Walking a nanobody across one face of a bacterial DUF3363 domain protein

The target is a DUF3363 domain-containing protein from bacteria, and the sequence used here may be only one domain of it. The binder is a nanobody, a single antibody domain of 120 residues. Both chains are numbered straight through from their first residue, so the nanobody numbers do not follow an antibody scheme.

Target sequence: MALRPCNRELAQAAKDIAADTGLAHRPVADGQRVAGIYRRSVMLASGRYTMLDDGMGFSLVPWKPVIEQRLGQQLAATVRGGGVSWEIGRQRGPAVG

Starting nanobody sequence: EVQLVESGGGLVQPGGSLRLSCAASGFTNIILLVAWFRQAPGKEREFVAESTLSGRTYYGASVVGRFTMSRDDSKNTVYLQMNSLRAEDTAVYYCAALEDLSPYDYVQYWGQGTLVTVSS

This is the structural model for those sequences.
Amino acid sequence: MALRPCNRELAQAAKDIAADTGLAHRPVADGQRVAGIYRRSVMLASGRYTMLDDGMGFSLVPWKPVIEQRLGQQLAATVRGGGVSWEIGRQRGPAVG
Amino acid sequence: EVQLVESGGGLVQPGGSLRLSCAASGFTNIILLVAWFRQAPGKEREFVAESTLSGRTYYGASVVGRFTMSRDDSKNTVYLQMNSLRAEDTAVYYCAALEDLSPYDYVQYWGQGTLVTVSS
Repeated sequence: MALRPCNRELAQAAKDIAADTGLAHRPVADGQRVAGIYRRSVMLASGRYTMLDDGMGFSLVPWKPVIEQRLGQQLAATVRGGGVSWEIGRQRGPAVG
Repeated sequence: EVQLVESGGGLVQPGGSLRLSCAASGFTNIILLVAWFRQAPGKEREFVAESTLSGRTYYGASVVGRFTMSRDDSKNTVYLQMNSLRAEDTAVYYCAALEDLSPYDYVQYWGQGTLVTVSS
């Protein structure tokens, strides 16, 4: 069976973002916690992803409605079993703007 | 019944313009965003543009500077203004929308597409 379509789309999106921004793509391993500034969403045919940018590189993490209003904020998430758990609340101070 | 209906496709010469519409109806919850995708024959589906609930817009690299999204808040309709059209813009254009269900759940809907042909 071929790789899932979302893997191919995600890989291409990561290449495009890396070329546009100069940031290194940091693939996310199962169970890994990642953190960064929510710079933008990435809409793929297979689903929506979140670009987290820590200044040195970026990760693409599944998007969920819970973060829709947090663009530009420092966020963290754990990716596990194809899902995502976003850390929402007091770990970050109030966002500017 | 949830529906997304694209319109405005057609035949246009290179350098011309078209405006696509995506009219949404039948949604019972908030629409978090509307996006445009396109698929040319023999190619994979390509992200074109999106507009979020907050009004922010994002564009694919191949269309940035030439395409612009806008919204009619009163009609649940979004538009894609396509300027400076090129042969490579020839594709079926699809509207997609995300309906908010819960903090961790959404539904993605697709329209049936509208054909844009840019012919020299």

Every structure and every verdict on binding below is inferred from computed models; nothing here has been measured in a laboratory.

The site on the target is a mostly greasy patch with charged residues around it. Strands supply Met43, Leu44, Gly47, Arg48, Val84, Ser85 and Trp86, helices supply Pro5, Arg8, Glu9, Pro65, Val66 and Glu68, and loops supply Ala45, Trp63 and Lys64. The starting nanobody meets this patch with its first and third binding loops (CDR1 and CDR3), some help from CDR2, and several framework residues. In CDR1, Leu32 rests on the target's Trp63 and Pro65, and Leu33 on its Met43 and Arg48. In the framework, Phe37 covers Met43, Leu44 and Ala45, while Glu44 forms a salt bridge with the target's Arg8. CDR2 adds a salt bridge from Glu50 to the target's Arg48. CDR3 provides much of the rest, through Leu98, Pro103, Tyr104, Tyr106 and Gln108.

Each variant is compared with the baseline, meaning the best design so far, which at first is the starting nanobody. A variant becomes the new baseline only if its modelled interaction is stronger; otherwise its mutations are dropped.

The first variant is P103V. Pro103 sits in CDR3, where its backbone hydrogen-bonds to the backbone of the target's Val66 and its side chain lies against the same residue. With valine there, the modelled interaction gets weaker. Val103 keeps both the backbone hydrogen bond and the contact with Val66, so the contacts do not explain the loss.

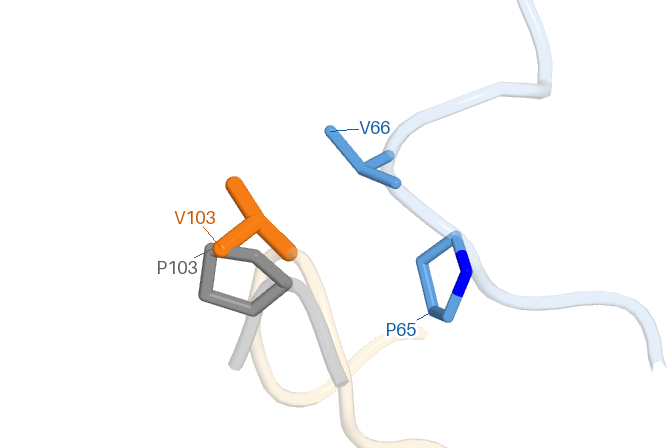
Close-up of P103V beside the target's Pro65 and Val66, with the old side chain in gray, the new one in orange and the target's residues in blue. These views use one predicted model apiece and draw its polar contacts as dashes; the discussion ignores those that don't recur across predictions.

Next comes Y106L, also in CDR3. Tyr106 does two jobs in the baseline: its side chain hydrogen-bonds to the backbone of the target's Arg48, and its ring lies against Trp63 and Pro65. The modelled interaction gets much weaker with leucine, and the prediction no longer settles on a trustworthy placement, so no new contacts can be read. A likely reason is that leucine is greasy but has neither an aromatic ring nor a polar group to replace the lost hydrogen bond.

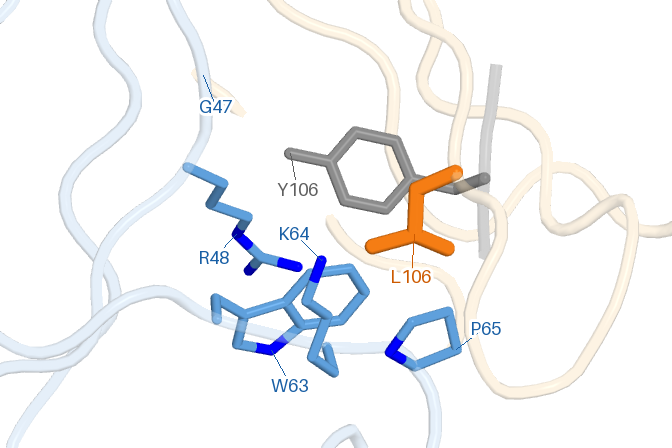
Y106L laid onto the baseline's pose, near the target's Gly47, Arg48, Trp63, Lys64 and Pro65.

The following variant is Q108E, near the end of CDR3. Gln108 touches the target's Met43, and its side chain hydrogen-bonds to the backbone of Ala45. Glutamate is almost the same size but carries a negative charge. This variant has a much weaker modelled interaction, again without a dependable pose. The charge probably fits poorly beside a greasy residue such as Met43.

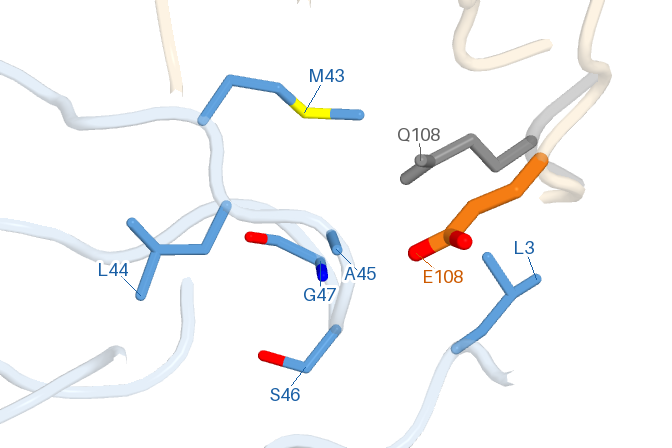
Q108E with the surrounding target residues Leu3, Met43, Leu44, Ala45, Ser46 and Gly47.

Four mutations arrive together in Y58N + D100E + Y104D + Y106D. In the baseline, Tyr58 in CDR2 makes only marginal contact with the target's Arg40 and Leu71, and Asp100 in CDR3 just grazes Pro65. Tyr104 is more engaged: it lies against Lys64, Val66 and Trp86, and its side chain hydrogen-bonds to the backbone of Trp86. Tyr106 has the contacts already described. Predicted binding becomes much weaker, and the model offers no reliable arrangement of the two chains. Swapping two well-placed aromatic rings for small, charged aspartates may well contribute, but the variant cannot say which of the four mutations matters most.

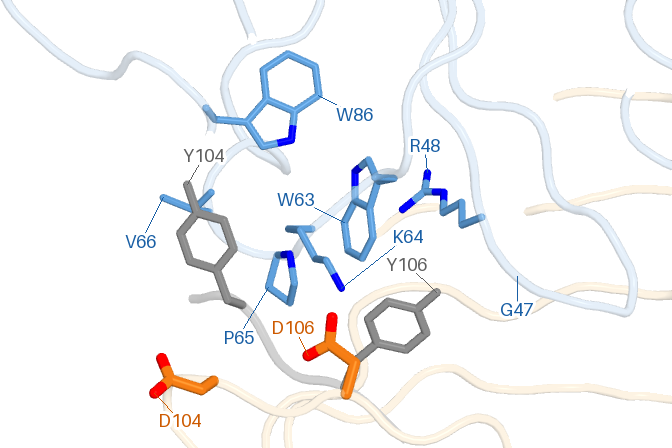
Y104D and Y106D laid onto the baseline's pose, near the target's Gly47, Arg48, Trp63, Lys64, Pro65, Val66 and Trp86.

L33P returns to CDR1, where Leu33 sits against the target's Met43 and the side chain of Arg48. Proline turns the modelled interaction much weaker, and the pose is lost with it. Proline is smaller than leucine and restricts the backbone, so it plausibly fills this spot less well and may also disturb the loop.

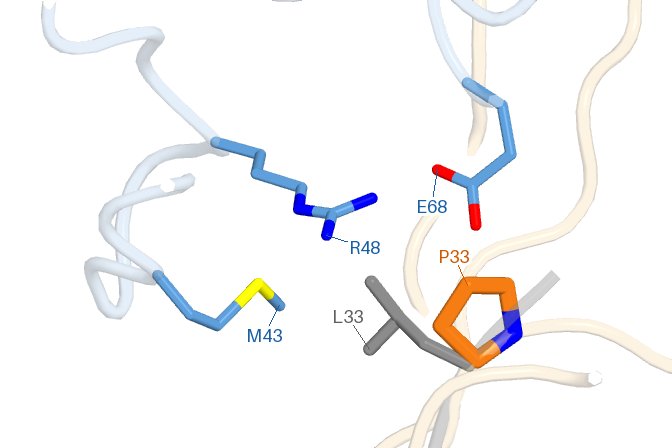
L33P laid onto the baseline's pose, with the target's Met43, Arg48 and Glu68.

The next variant, L53V + R56L + L98I + P103E, spans two loops. Leu53 in CDR2 has no steady contact with the target, while Arg56, also in CDR2, rests on Leu71. In CDR3, Leu98 lies against Met43 and Arg48, and Pro103 holds Val66 as before. Taken together, the four mutations make the modelled interaction weaker. Ile98 and Glu103 keep the contacts of the residues they replace, Val53 comes only fleetingly near Glu68, and Leu56 has a thinner hold on Leu71. Elsewhere, the side chain of Gln108 gains a hydrogen bond to the backbone of Leu44, while the binder's Phe47 loses its contact with Met43. That lost greasy contact may be part of the cost, but no single mutation can be blamed.

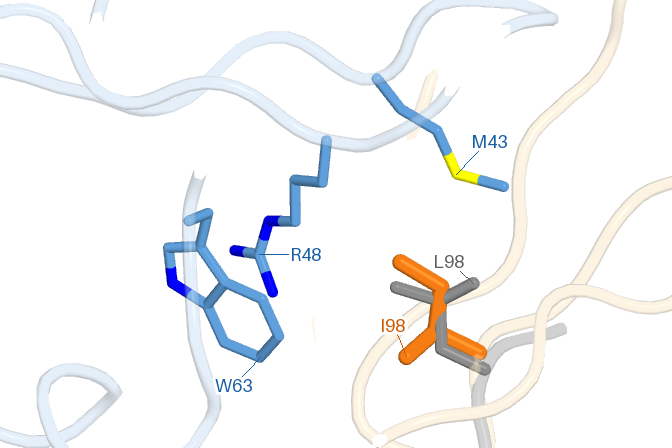
L98I, one of four mutations in this variant, beside the target's Met43, Arg48 and Trp63.

Another group follows: L32I + D100Y + S102A + D105S. Leu32 in CDR1 covers the target's Trp63 and Pro65, whereas Asp100, Ser102 and Asp105 in CDR3 each have only slight contact with Pro65. The modelled interaction is much weaker for this group, with no credible pose to inspect. Without new contacts, and with four mutations made at once, the cause stays open.

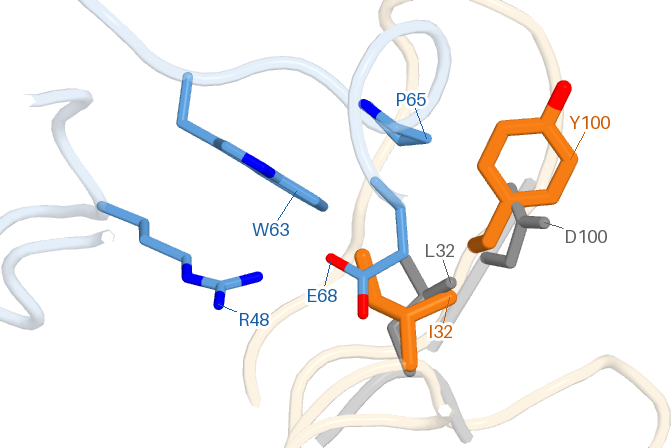
L32I and D100Y laid onto the baseline's pose, near the target's Arg48, Trp63, Pro65 and Glu68.

L98W tests bulk in CDR3. Leu98 is in contact with the target's Met43 and Arg48, and tryptophan is greasy too but much larger. The result is a much weaker modelled interaction and no convincing placement. Size is the likely problem, since the side chain remains greasy.

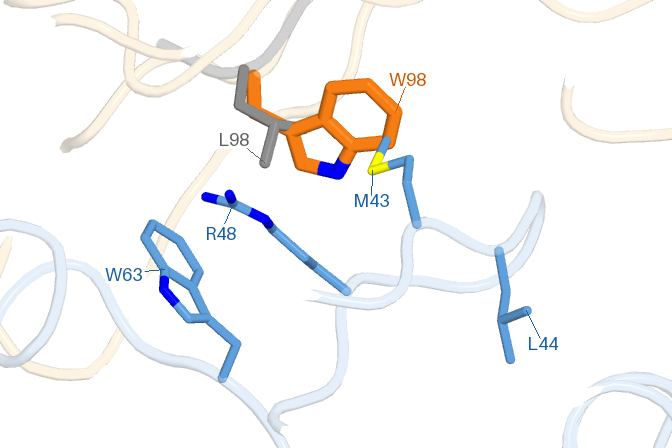
L98W laid onto the baseline's pose, with the target's Met43, Leu44, Arg48 and Trp63.

Q108W puts the same large side chain at position 108, where glutamine touches Met43 and hydrogen-bonds to the backbone of Ala45. Here too the modelled interaction gets much weaker, and the position of the binder becomes uncertain. Tryptophan is probably too big for the space that glutamine occupies.

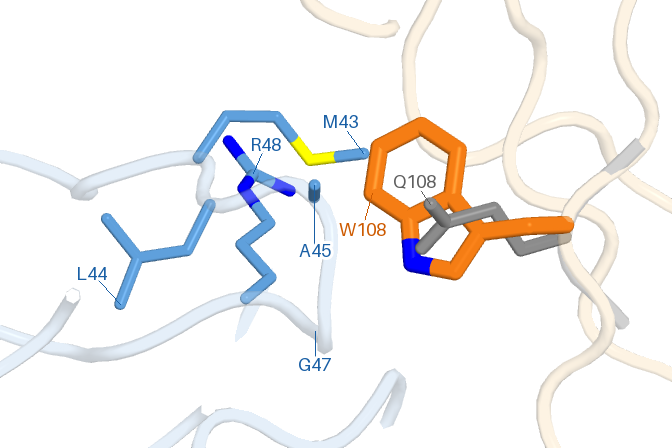
Q108W laid onto the baseline's pose, near the target's Met43, Leu44, Ala45, Gly47 and Arg48.

D100F changes a CDR3 residue at the edge of the contact. Asp100 is negatively charged and only brushes the target's Pro65; phenylalanine is larger, aromatic and uncharged. This time the modelled interaction gets stronger, and D100F is carried forward as the new baseline. Phe100 now sits firmly against Pro65, a sensible match between two greasy side chains. The gain comes at a price, because Tyr104 gives up its contacts with Lys64 and Trp86, including the hydrogen bond to the backbone of Trp86.

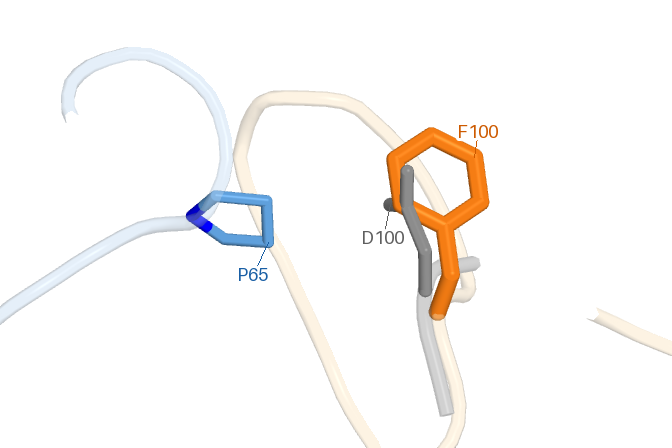
D100F beside the target's Pro65.

On this new baseline, Q108M revisits position 108. Gln108 still hydrogen-bonds through its side chain to the backbone of the target's Ala45, but its contact with Met43 is no longer steady. With methionine, the modelled interaction is essentially unchanged, and the baseline stays as it was. Met108 loses the hydrogen bond and rests on Met43 instead. One plausible reading is that a greasy contact makes up for the lost polar one.

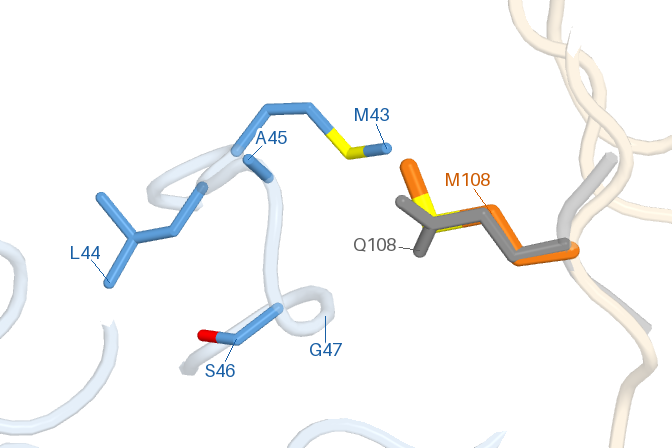
Q108M with the target's Met43, Leu44, Ala45, Ser46 and Gly47.

F100Y asks whether the new ring at position 100 benefits from a hydroxyl group. Phe100 lies against Pro65. Tyrosine leaves the modelled interaction about level, so phenylalanine stays in the baseline. Tyr100 makes the same contact with Pro65, which suggests that the added polar group brings little here.

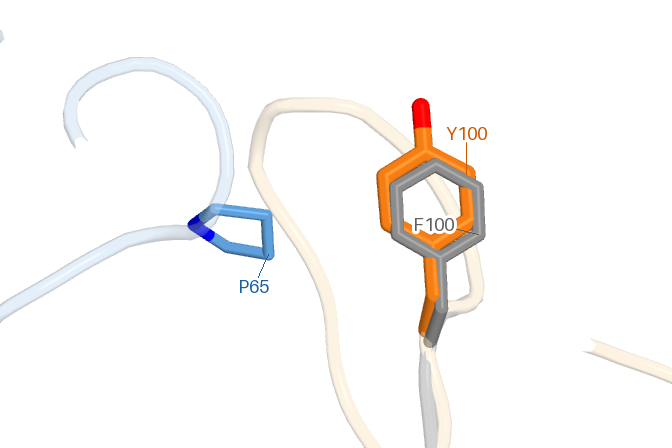
F100Y beside the target's Pro65.

Y106I replaces the tyrosine that bonds to the backbone of the target's Arg48 and covers Trp63 and Pro65. Isoleucine makes the modelled interaction much weaker, and the pose can no longer be trusted. As with leucine at this position, a greasy side chain without a ring or a polar group does not seem to be enough.

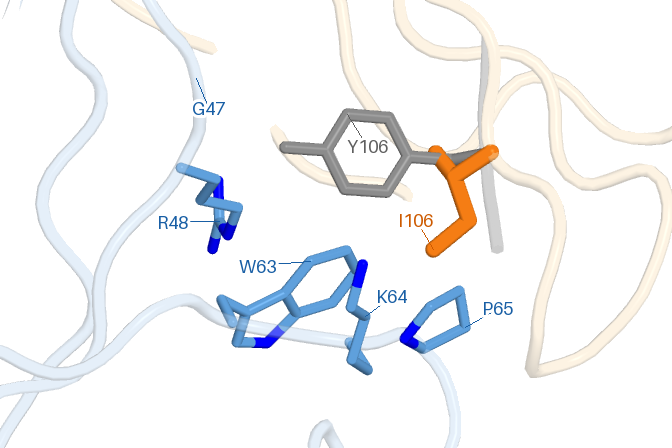
Y106I laid onto the baseline's pose, near the target's Gly47, Arg48, Trp63, Lys64 and Pro65.

P103L goes back to the CDR3 residue whose backbone bonds to that of Val66. Leucine produces no clear shift in the modelled interaction, and proline remains in the baseline. Leu103 keeps both the backbone hydrogen bond and the side-chain contact with Val66, which fits the unchanged result. The valine variant kept them too, however, so these contacts alone do not predict how a mutation here will fare.

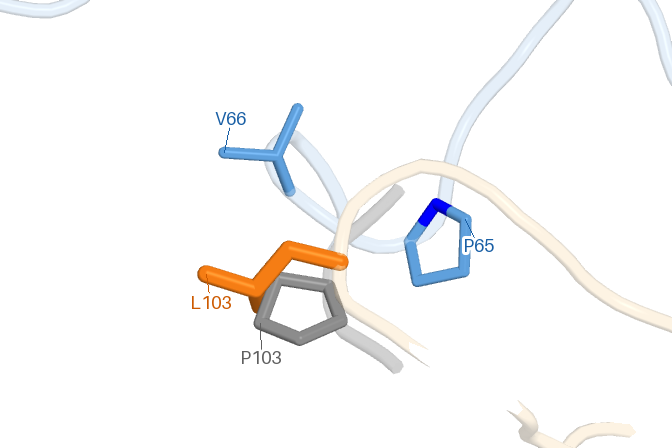
P103L beside the target's Pro65 and Val66.

Another combination is I31V + F100L + S102T + Q108M. In the baseline, Ile31 in CDR1 has no steady contact, Phe100 rests on Pro65, Ser102 grazes Pro65, and Gln108 hydrogen-bonds to the backbone of Ala45. The modelled interaction becomes stronger, and all four mutations enter the baseline. Leu100 now reaches both Trp63 and Pro65, and Met108 lies on Met43, while Val31 and Thr102 behave much like the residues they replace. Around them, Leu32 exchanges its contact with Pro65 for one with Glu68, Leu98 adds Trp63, and the binder's Arg45 comes to rest on the target's Ala45. The wider greasy contact around Trp63 may help. Q108M alone made no clear difference on the previous baseline, but the shares of the other three mutations cannot be separated.

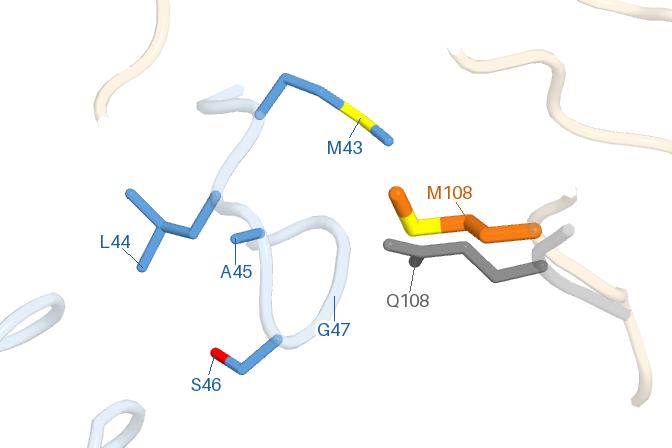
Q108M, one of four mutations in this variant, with the target's Met43, Leu44, Ala45, Ser46 and Gly47.

L32N places a polar side chain in CDR1, where Leu32 now touches Trp63 and Glu68. The modelled interaction gets weaker, so leucine stays. Asn32 forms hydrogen bonds with the target's Arg48 and Glu68 but gives up Trp63, and Leu98 loses its own contact with Trp63 as well. The new polar bonds apparently do not repay the lost greasy contact.

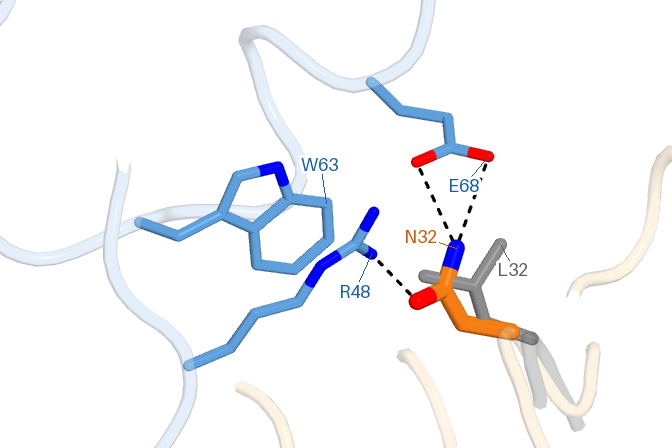
L32N with the target's Arg48, Trp63 and Glu68.

M108I exchanges one uncharged, greasy side chain for another. Met108 sits on the target's Met43. With isoleucine the modelled interaction gets stronger, and M108I joins the baseline. Ile108 makes the same contact with Met43, so the contacts agree with a greasy residue here but do not show why isoleucine does better than methionine.

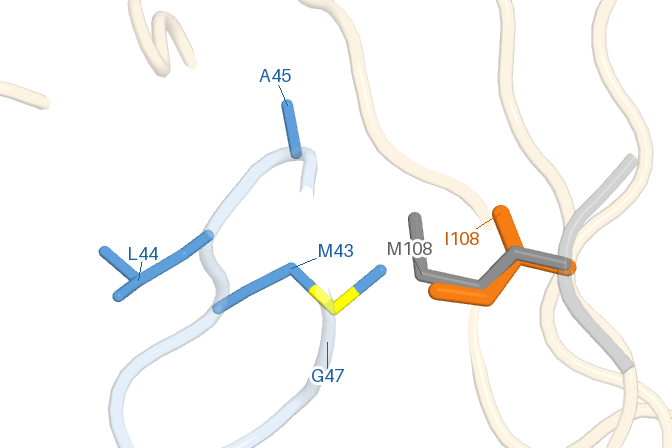
M108I with the target's Met43, Leu44, Ala45 and Gly47.

Y106D puts an aspartate alone in place of Tyr106, which still bonds to the backbone of Arg48 and covers Trp63 and Pro65. The modelled interaction gets much weaker. Asp106 still touches Trp63, but the hydrogen bond to Arg48 and the contact with Pro65 are gone. The damage spreads: Leu98 loses Met43 and Arg48, and the backbone of Tyr104 loses its hydrogen bond to Lys64. A small, charged side chain is probably a poor stand-in for a large aromatic one here.

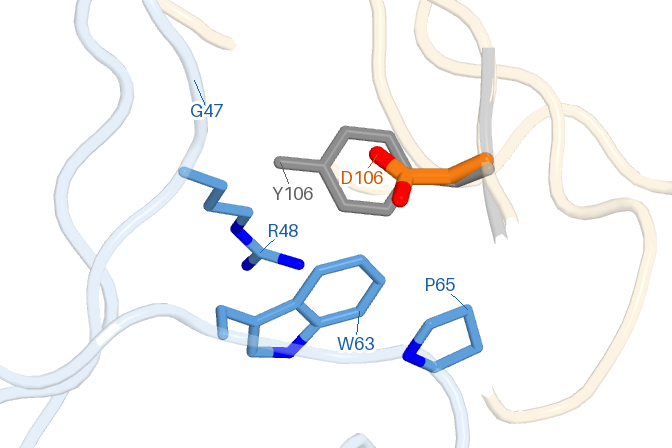
Y106D beside the target's Gly47, Arg48, Trp63 and Pro65.

The best design overall is therefore the baseline that includes M108I. Compared with the starting nanobody it carries I31V + D100L + S102T + Q108I, and its modelled interaction is much stronger.

Final nanobody sequence: EVQLVESGGGLVQPGGSLRLSCAASGFTNIVLLVAWFRQAPGKEREFVAESTLSGRTYYGASVVGRFTMSRDDSKNTVYLQMNSLRAEDTAVYYCAALELLTPYDYVIYWGQGTLVTVSS

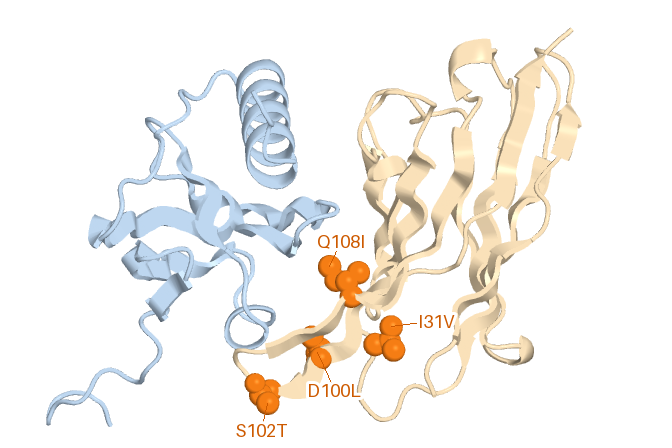
The whole final complex, with the target in pale blue, the binder in pale orange and the side chains that differ from the start as orange spheres.

What the predictions favor on this target is a greasy CDR3 surface with a few well-placed polar contacts. Position 106 is the clearest case: it wants tyrosine, whose ring covers Trp63 and Pro65 while its side chain bonds to the backbone of Arg48. Leucine, isoleucine and aspartate each fail there in the models. Position 108, facing Met43, favors a mid-sized uncharged side chain: isoleucine is best, methionine and glutamine are workable, and glutamate and tryptophan are best avoided.

Position 100, beside Pro65, favors a greasy residue over aspartate. Phenylalanine and tyrosine are about equal, and leucine belongs to the best design, though it arrived with other mutations. Leucine also suits positions 32, 33 and 98, which cover Trp63, Met43 and Arg48. The predictions speak against asparagine at 32, proline at 33 and tryptophan at 98, while isoleucine at 32 or 98 was tried only within groups that did worse. At position 103, proline is a safe choice and leucine seems tolerated, but valine did worse for reasons the contacts do not reveal. Tyr104 is worth keeping for its contacts with Lys64, Val66 and the backbone of Trp86, although its replacement was never tested alone. In the framework, Phe37 on Met43, Leu44 and Ala45, and Glu44 paired with Arg8, persist in the final model and were never varied, so keeping them is the cautious choice.